Side-chain replacements in an antibody Fv against a bacterial EVE domain-containing protein

The target was a bacterial EVE domain-containing protein: MSHWLFKSEPSTWGWKDQMAKGDAGEEWDGVRNYQARNFMRQMQVGDRGFFYHSQKEKAIVGIVEVIAPAHPDSTTDDDRWECVNIKAVCPVKTPVTLAMIKADPRLAEMVLVRSSRLSVQPVEPAEWAVICDMAGVPDL

The starting Fv, with heavy (HC) and light (LC) chains each numbered sequentially, was: VH: DVKLQESGGGLVQPGGSLKLSCAASGFTFSKKELSWVRQTPEKRLEWVAYIGVPPSITYYPDTVKGRFTISRDNAKNTLYLQMNSLKEDTAMYYCARVGKEERKHNALDVWGAGTTVTVSS VL: DIQMTQSPSSLSASLGGKVTITCKASQDVYSRVAWYQHKPGKGPRLLIHYASDLQPGIPSRFSGSGSGRDYSFSISNLEPEDIATYYCLQYFAPLTFGGGTKLEIK

Predicted complex (target, then binder):
């Protein structure tokens, strides 16, 4: 079981939007970066991820689950681009900010810290556990 | 021209079943999400089913959950609605395409002309 | 479920005039509101999405506005072809429609 992190600008698609879709979830469309697309190709149904608000907030605010594997992105006719579907699982109890992550030496090698522009990225099992504890949610 | 055309409506007895079809043309059907919406005799519009790009992604309101099944055949560019245990389901049934702009726009942007289902004893 | 309370239920107005229809959501829908025109024998036609964004090919005499729970839709310079029933839709959560407004032109 693999763990991921999904970045979104809350003005475009925020946690409230993801929650409102319920169990139907939503395509994680609009990704135009090969590295992020390749990570989505590795995802399996049931994988869990962090929902991260980018821009001003810069914080993990929720937990999501992959509900469909990579498939053509419905927002383009260009077949190079693919997306997964995700649904909201639960909000975190405490938002975990980028500043909190950077301050924790256990998270120093996290992709979020080292690759600020990568909108879909893997999270190692030990990193996942630390962040879930900081966020006040069970290690799912 | 983007077009949706429903068929398969008719008169059915309570407890009966009916399968509606929606033929699509003018767009890449397999890349679009779709819904069924019905208009009751009181002229209310009610959403009744949603299907994602992966056909396994489906969603229903409680009023029809367990009785209606949405499905798609991407090779035939056709959307379906299987309706079972019909009761208070008399309506004009429309198929509709979900409009998308990187999660910004999930309104139904193209509709068919509808097909009438009448449930009467 | 999010309720959309649309008013008025019917309207009568003169050619060349202006009408305004409102929808109030039972909770914030963050501008995820669309407006539809529906004529007998045809499917609904999407006019406006995201509260104020006009669909391609829709005349600029149609307009929408609002935020939060309160949304408005207006038609200016009314024409005979505008005789129809109009519906709002929220698509923030599972889809729900307003009750509709039947427009007649004298």
């Amino acid at each position: 079981m693999s763990h991921w992190l999904f970045k979104s600008e809350p003005s475009t698609w925020g946690w409230k939007d993801q929650m409102a879709k319920g169990d139907a979830g939503e395509e994680w469309d609009g990704v135009r970066n090969y590295q992020a697309r390749n990570f989505m190709r590795q995802m399996q149904v049931g994988d869990r991820g962090f929902f991260y608000h980018s821009q001003k907030e810069k914080a993990i605010v929720g937990i999501v689950e992959v509900i469909a594997p990579a498939h053509p992105d419905s927002t383009t006719d260009d077949d190079r681009w693919e997306c997964v579907n995700i649904k909201a699982v639960c909000p975190v109890k405490t938002p975990v900010t980028l500043a909190m992550i950077k301050a924790d030496p256990r998270l120093a090698e996290m992709v979020l810290v080292r690759s600020s522009r990568l909108s879909v990225q893997p999270v190692e099992p030990a990193e996942w556990a630390v962040i879930c504890d900081m966020a006040g949610v069970p290690d799912l | 021209d983007v077009k949706l055309q429903e068929s398969g409506g008719g008169l059915v007895q309570p407890g009966g079943s009916l399968k509606l079809s929606c033929a699509a043309s003018g767009f890449t059907f397999s890349k679009k999400e779709l819904s069924w919406v019905r208009q009751t005799p009181e002229k209310r519009l009610e959403w009744v089913a949603y299907i994602g790009v992966p056909p396994s992604i489906t969603y229903y309101p409680d009023t029809v959950k367990g009785r209606f099944t949405i499905s798609r055949d991407n090779a035939k560019n056709t959307l379906y609605l299987q309706m079972n245990s019909l009761k208070e389901d008399t309506a004009m049934y429309y198929c509709a395409r979900v409009g998308k702009e990187e999660r910004k726009h999930n309104a139904l942007d193209v509709w068919g002309a509808g097909t009438t289902v009448t449930v009467s004893s | 479920d999010i309720q959309m309370t649309q008013s008025p239920s019917s309207l009568s107005a003169s050619l060349g005039g202006k009408v305004t229809i409102t929808c109030k959501a039972s909770q914030d829908v963050y501008s995820r509101v669309a407006w539809y025109q529906h004529k007998p024998g045809k499917g609904p036609r999407l006019l406006i999405h995201y509260a104020s964004d006009l669909q391609p090919g829709i005349p600029s005499r149609f307009s929408g506005s609002g935020s939060g729970r309160d949304y408005s839709f207006s038609i200016s310079n009314l024409e005979p072809e505008d005789i129809a029933t109009y519906y709002c839709l929220q698509y923030f959560a599972p889809l729900t429609f307003g009750g509709g407004t039947k427009l007649e032109i004298k």

Nothing here was measured; all structures and binding effects are computational predictions.

The first variant combined HC T28K with LC R32K, and our model estimated that it boosted binding. In CDR-H1, Thr28 had only grazed target Asp77, whereas the longer, positive lysine packed against this acidic loop residue. In CDR-L1, lysine preserved arginine's salt bridge to target Asp17. HC Lys32 also gained a hydrogen bond to the target Ser74 backbone. Neither replacement could be credited alone, and the pair became the working design.

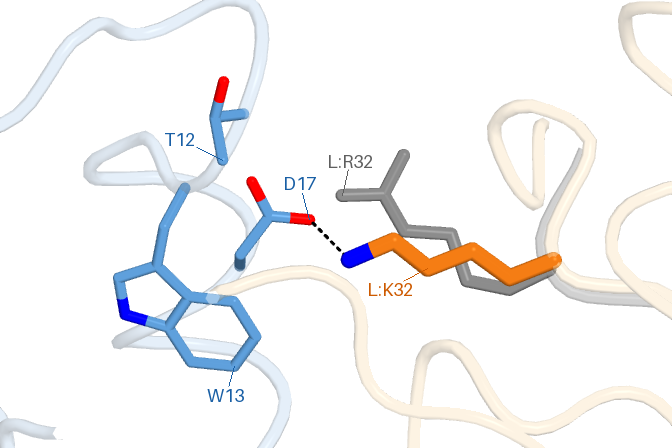
LC R32K near target Thr12, Trp13 and Asp17, with the old side chain gray, the new one orange and target residues blue. Dashes in these pictures mark polar contacts in a single prediction; the text goes by what most predictions agree on, which may be fewer bonds.

For HC K31H, the predicted affinity class was improved. This CDR-H1 lysine had bonded to the target Asp77 backbone and formed a salt bridge with Asp79. Histidine packed on target Pro72 and Asp77 and hydrogen-bonded to Asp79 and the Thr76 backbone, while HC Lys28 took over the salt bridge. The compact polar ring probably fitted this loop better. It was carried forward.

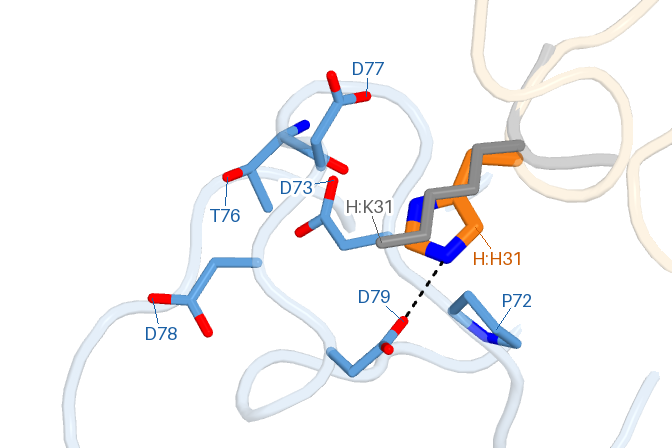
HC K31H with target Pro72, Thr76, Asp77 and Asp79.

After HC E33Q, P54A and E101R, predicted affinity stood above that of the working design. Glu33 in CDR-H1 had faced the like charges of target Glu26 and Glu27; neutral glutamine hydrogen-bonded to Glu26, plausibly turning repulsion into attraction. In CDR-H2, Ala54 kept proline's contact with target His71 but not Ala68, while HC Val53 gained target Pro72 and HC Ile57 gained Asn85. Position 101 in CDR-H3 made no lasting contact before or after. The contributions were not separated, and all three replacements were retained.

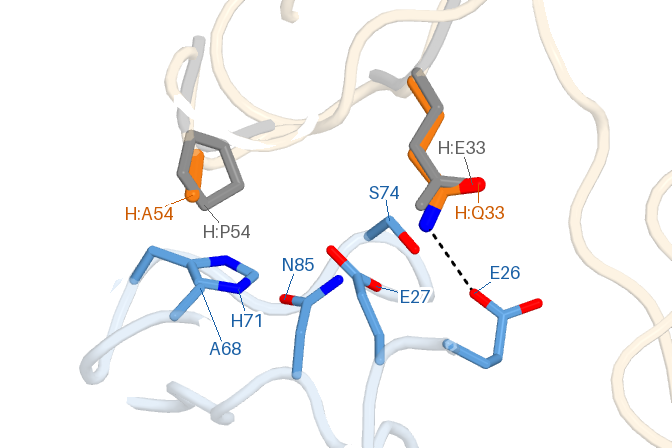
HC E33Q and P54A with target Glu26, Glu27, Ala68 and His71.

HC Y59F was estimated to leave binding essentially unchanged. The CDR-H2 tyrosine had packed on target Asp23 and Ala24, and phenylalanine kept only Ala24. The hydroxyl and the Asp23 contact seemed to contribute little. The working design kept its tyrosine.

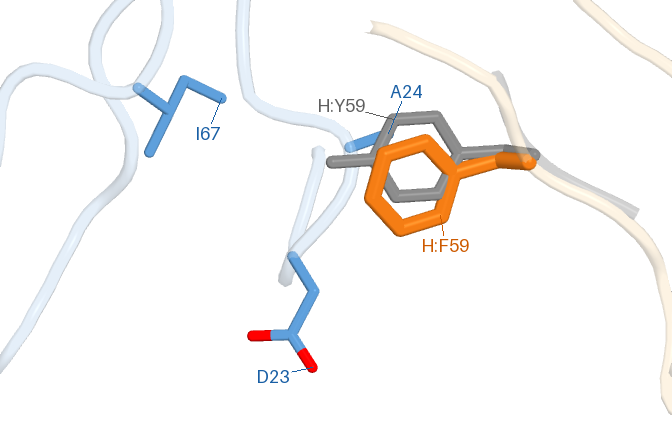
HC Y59F with target Asp23, Ala24 and Ile67.

For HC V53I and K100A with LC F92D, the predicted affinity class was severely compromised. Ile53 added target Ser74 to valine's contacts, but Ala100 in CDR-H3 gave up lysine's salt bridges to target Glu26, Glu27 and Asp29. In CDR-L3, Phe92 had rested on target helix residues Lys16, Asp17 and Ala20; aspartate, possibly repelled by Asp17, held none of them. Either loss could have explained why this variant was set aside.

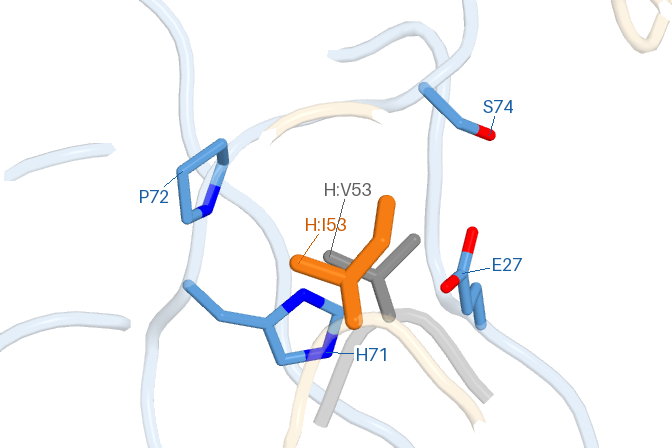
HC V53I with target Glu27, His71, Pro72 and Ser74.

After HC H31M, V53Q and K104L, predicted affinity fell far below that of the working design. Met31 touched only target Pro72, lacking histidine's hydrogen bonds. Gln53 stayed against target His71 and bonded to the Pro72 backbone. In CDR-H3, Leu104 lost lysine's packing on target Trp13 and its salt bridge to Asp29. New bonds elsewhere apparently could not offset the loss of polar partners for the acidic loops.

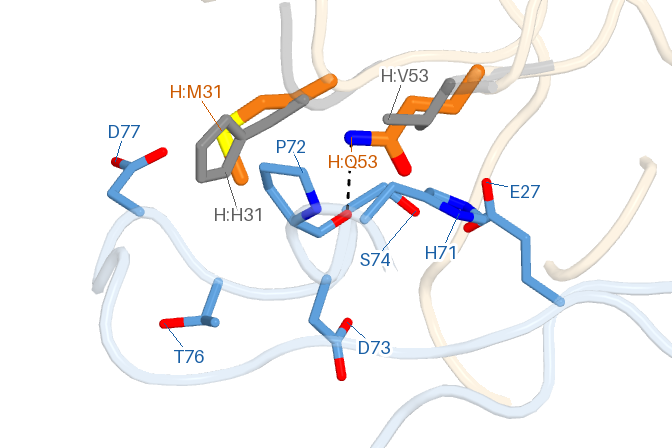
HC H31M and V53Q with target His71, Pro72, Thr76 and Asp77.

Our model estimated that HC I57F with K104F greatly diminished binding. Ile57 in CDR-H2 had lain on target strand residues Ile67, Ala68 and Asn85; phenylalanine touched Ile67 and Ala24 instead. Phe104 packed on target Thr12, Trp13, Glu26 and Trp28 and made a backbone hydrogen bond to Asp29, but could not form the salt bridge. Broader packing evidently did not compensate for the lost charge pair, the altered strand contact, or both.

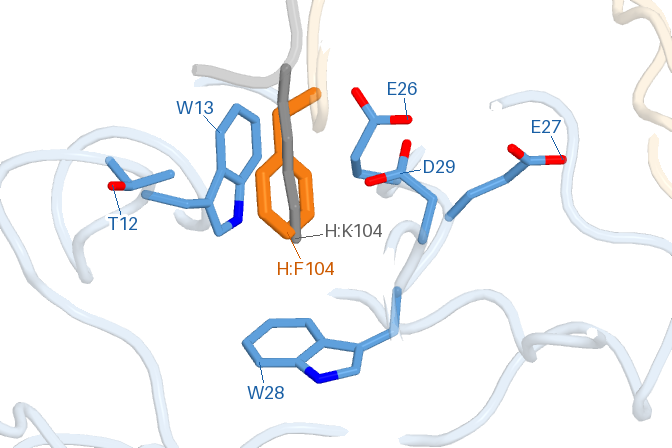
HC K104F with target Thr12, Trp13, Glu26, Trp28 and Asp29.

For LC F92W alone, the predicted affinity class was severely compromised. Tryptophan kept target Asp17 and Ala20 but lost Lys16. The salt bridge from LC Lys32 to target Asp17 disappeared, and HC Gln33 switched from target Glu26 to Ser74. These wider shifts suggested that the larger ring disturbed how the Fv sat on the target.

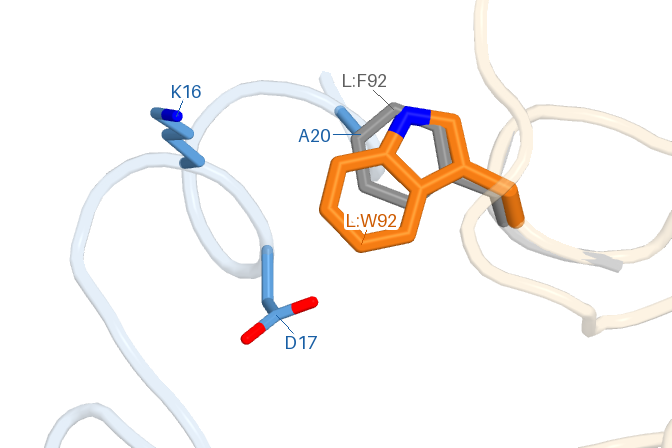
LC F92W with target Lys16, Asp17 and Ala20.

With HC H31Q and V53N and LC F92W, predicted affinity stood far below that of the working design. Gln31 merely brushed the target loop that histidine had held. Asn53 traded packing on target His71 and Pro72 for a hydrogen bond to Glu27, and Trp92 touched target Lys16 and Ala20 but not Asp17. Since tryptophan alone had been so costly, the HC replacements could not be judged separately.

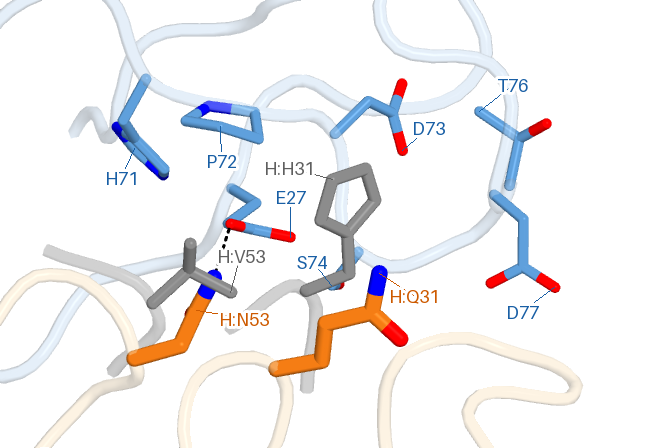
HC H31Q and V53N with target Glu27, His71, Pro72, Thr76 and Asp77.

HC Y59V was estimated to make little difference to binding. Like phenylalanine, valine kept target Ala24 and lost Asp23, and HC Ile57 also slipped off target Asn85. A modest nonpolar contact thus seemed sufficient here, with no need for a ring. The working design stayed as it was.

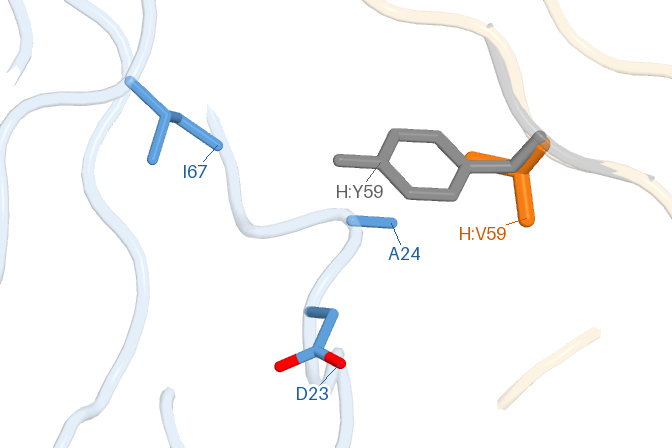
HC Y59V with target Asp23, Ala24 and Ile67.

For HC K28Y with H31I, the predicted affinity class was severely compromised. The variant could not be placed reliably on the target, so its contacts were unknown. Lys28 and His31 had together bonded to target Thr76, Asp77 and Asp79, and removing both the charge and the polar ring plausibly released that loop.

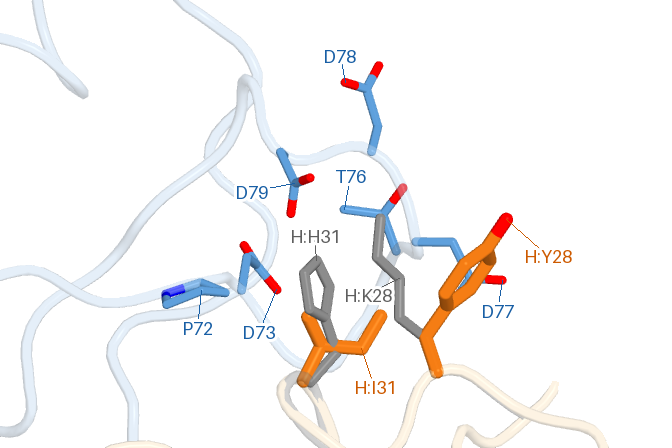
HC H31I and K28Y, laid onto the earlier design's pose, with target Pro72, Thr76, Asp77 and Asp79.

After HC K28Q and R103Y, predicted affinity stood below that of the working design. Gln28 still packed on target Asp77 but lost the bond to its backbone and the salt bridge to Asp79. In CDR-H3, Tyr103 lay on target Thr12 as arginine had. The contacts pointed to position 28, although both replacements removed positive charge near an acidic surface.

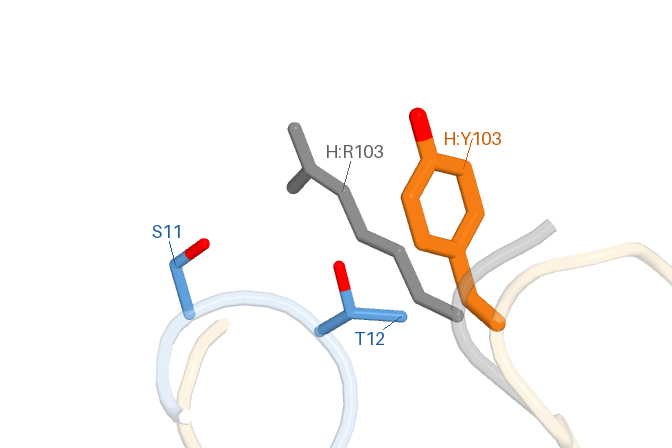
HC R103Y with target Ser11 and Thr12.

Our model estimated that HC V53I with LC F92G sharply diminished binding. Ile53 again added target Ser74, while glycine, having no side chain, gave up phenylalanine's hold on the target helix. HC Lys100 lost its salt bridges to target Glu26 and Asp29, though HC Arg101 picked up Glu26 and Glu27. Vacating position 92 was a likely cause, but crowding by Ile53 could not be excluded.

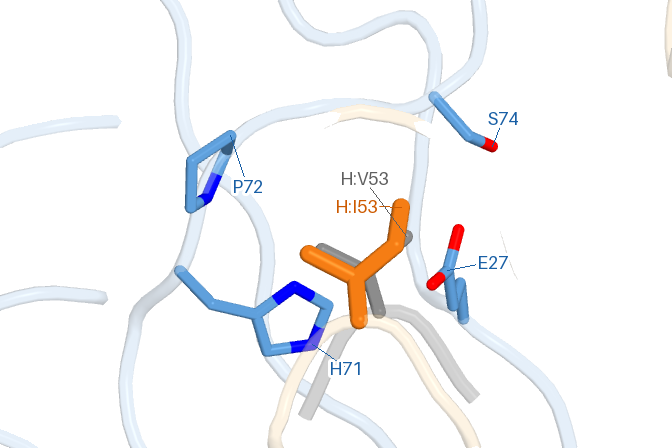
HC V53I with target Glu27, His71, Pro72 and Ser74.

For HC N106H with LC F92Q, the predicted affinity class was essentially unaltered. His106 in CDR-H3 lost asparagine's hydrogen bond to target Glu26. Gln92 left target Lys16 but packed on Ala20 and hydrogen-bonded to Asp17. A mid-sized polar side chain could apparently stand in for the ring, although opposing effects may have cancelled. Neither replacement was adopted.

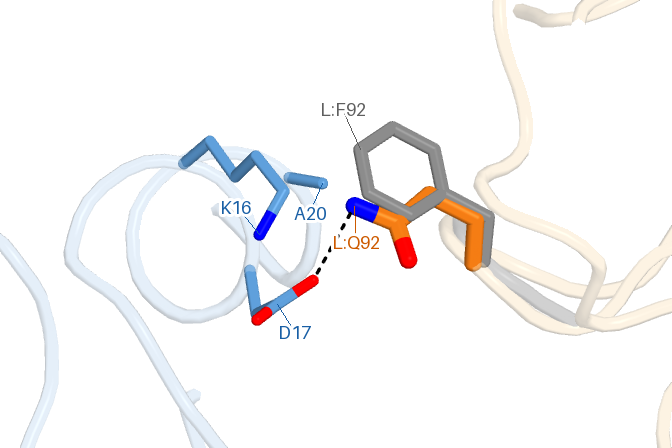
LC F92Q with target Lys16, Asp17 and Ala20.

After LC F92W and A93I, predicted affinity stood below that of the working design. Trp92 touched only target Asp17, while neighboring Ile93 packed on Ala20, which alanine had scarcely reached. HC Gln33 and Lys100 both lost target Glu26. The decline was milder than with tryptophan alone, so isoleucine may have partly compensated.

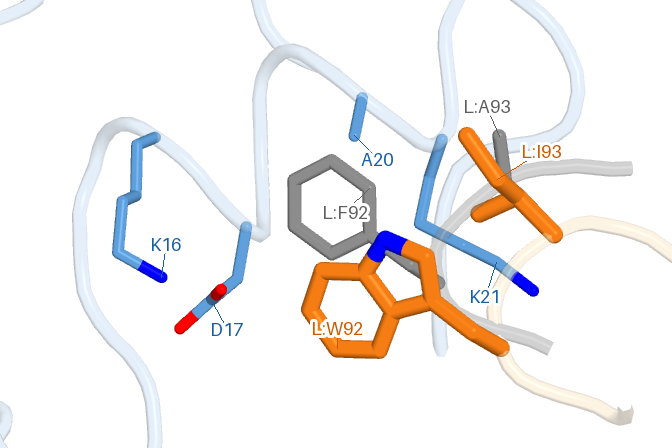
LC F92W and A93I with target Lys16, Asp17, Ala20 and Lys21.

HC Q33T was estimated to diminish binding. Glutamine had hydrogen-bonded to target Glu26, whereas the shorter threonine found no stable partner. This single replacement suggested that the position needed the reach to donate a hydrogen bond as well as freedom from negative charge.

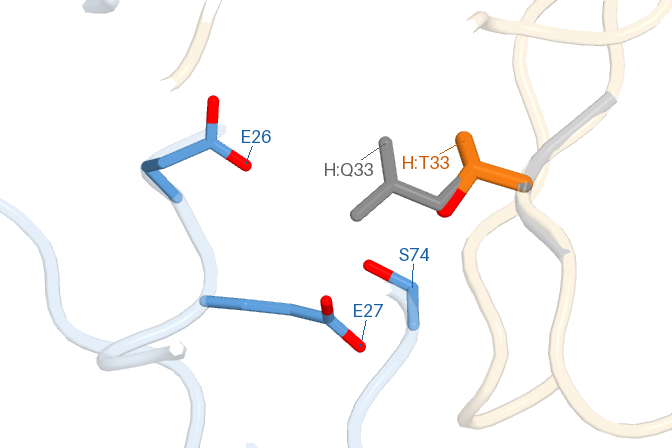
HC Q33T with target Glu26, Glu27 and Ser74.

For HC Y59L with K100M, the predicted affinity class was severely compromised. Leu59 kept target Ala24 and lost Asp23, as the tolerated phenylalanine and valine had. Met100, similar to lysine in length but uncharged, lost the salt bridges to target Glu26, Glu27 and Asp29 and only skimmed Ser74 and Thr75. The missing charge was therefore the likelier cause.

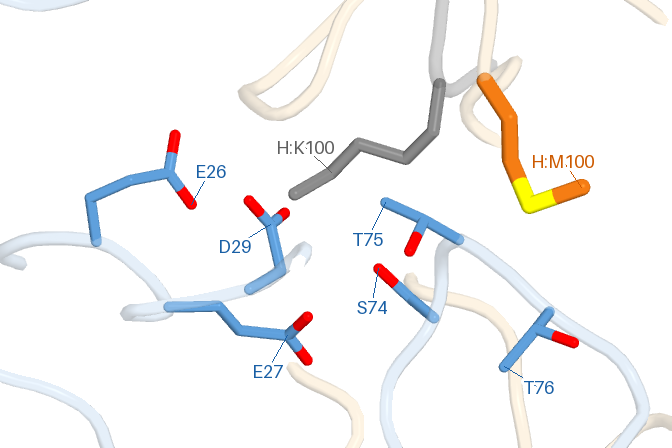
HC K100M with target Glu26, Glu27, Asp29, Ser74 and Thr75.

The best design remained the third variant, carrying HC T28K, K31H, E33Q, P54A and E101R and LC R32K. It had a confidently modelled interface and was predicted to bind far better than the starting Fv: VH: DVKLQESGGGLVQPGGSLKLSCAASGFKFSHKQLSWVRQTPEKRLEWVAYIGVAPSITYYPDTVKGRFTISRDNAKNTLYLQMNSLKEDTAMYYCARVGKRERKHNALDVWGAGTTVTVSS VL: DIQMTQSPSSLSASLGGKVTITCKASQDVYSKVAWYQHKPGKGPRLLIHYASDLQPGIPSRFSGSGSGRDYSFSISNLEPEDIATYYCLQYFAPLTFGGGTKLEIK

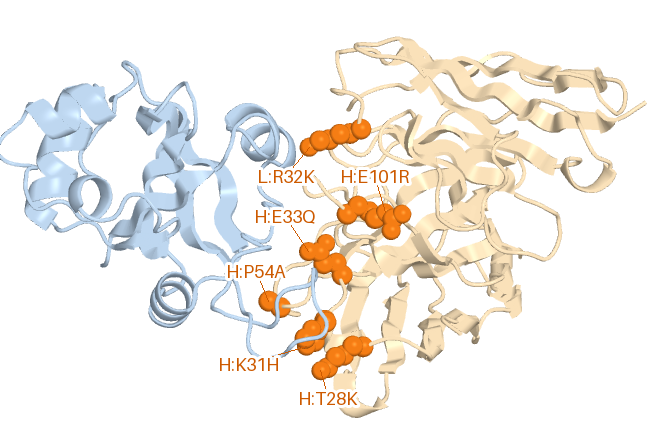
The final complex, with the target pale blue, the binder pale orange and side chains that differ from the start as orange spheres.

Overall, the predictions favored positive charges and hydrogen-bond donors against the target's acidic loops. Target Glu26, Glu27 and Asp29 were best met by lysines at HC 100 and 104 and glutamine at HC 33. The loop from target Pro72 to Asp79 suited lysine at HC 28 and histidine at HC 31. On the target helix, LC Lys32 paired with Asp17, and LC 92 favored phenylalanine, with glutamine a possible alternative. Compact nonpolar residues at HC 53, 54 and 57 covered target His71, Pro72 and the nearby strands, while HC 59 accepted tyrosine, phenylalanine or valine.

The predictions argued against tryptophan at LC 92 and threonine at HC 33. Evidence from combined replacements also disfavored glutamate at HC 33, glycine or aspartate at LC 92, and giving up the HC lysines or His31, even when new packing appeared in exchange.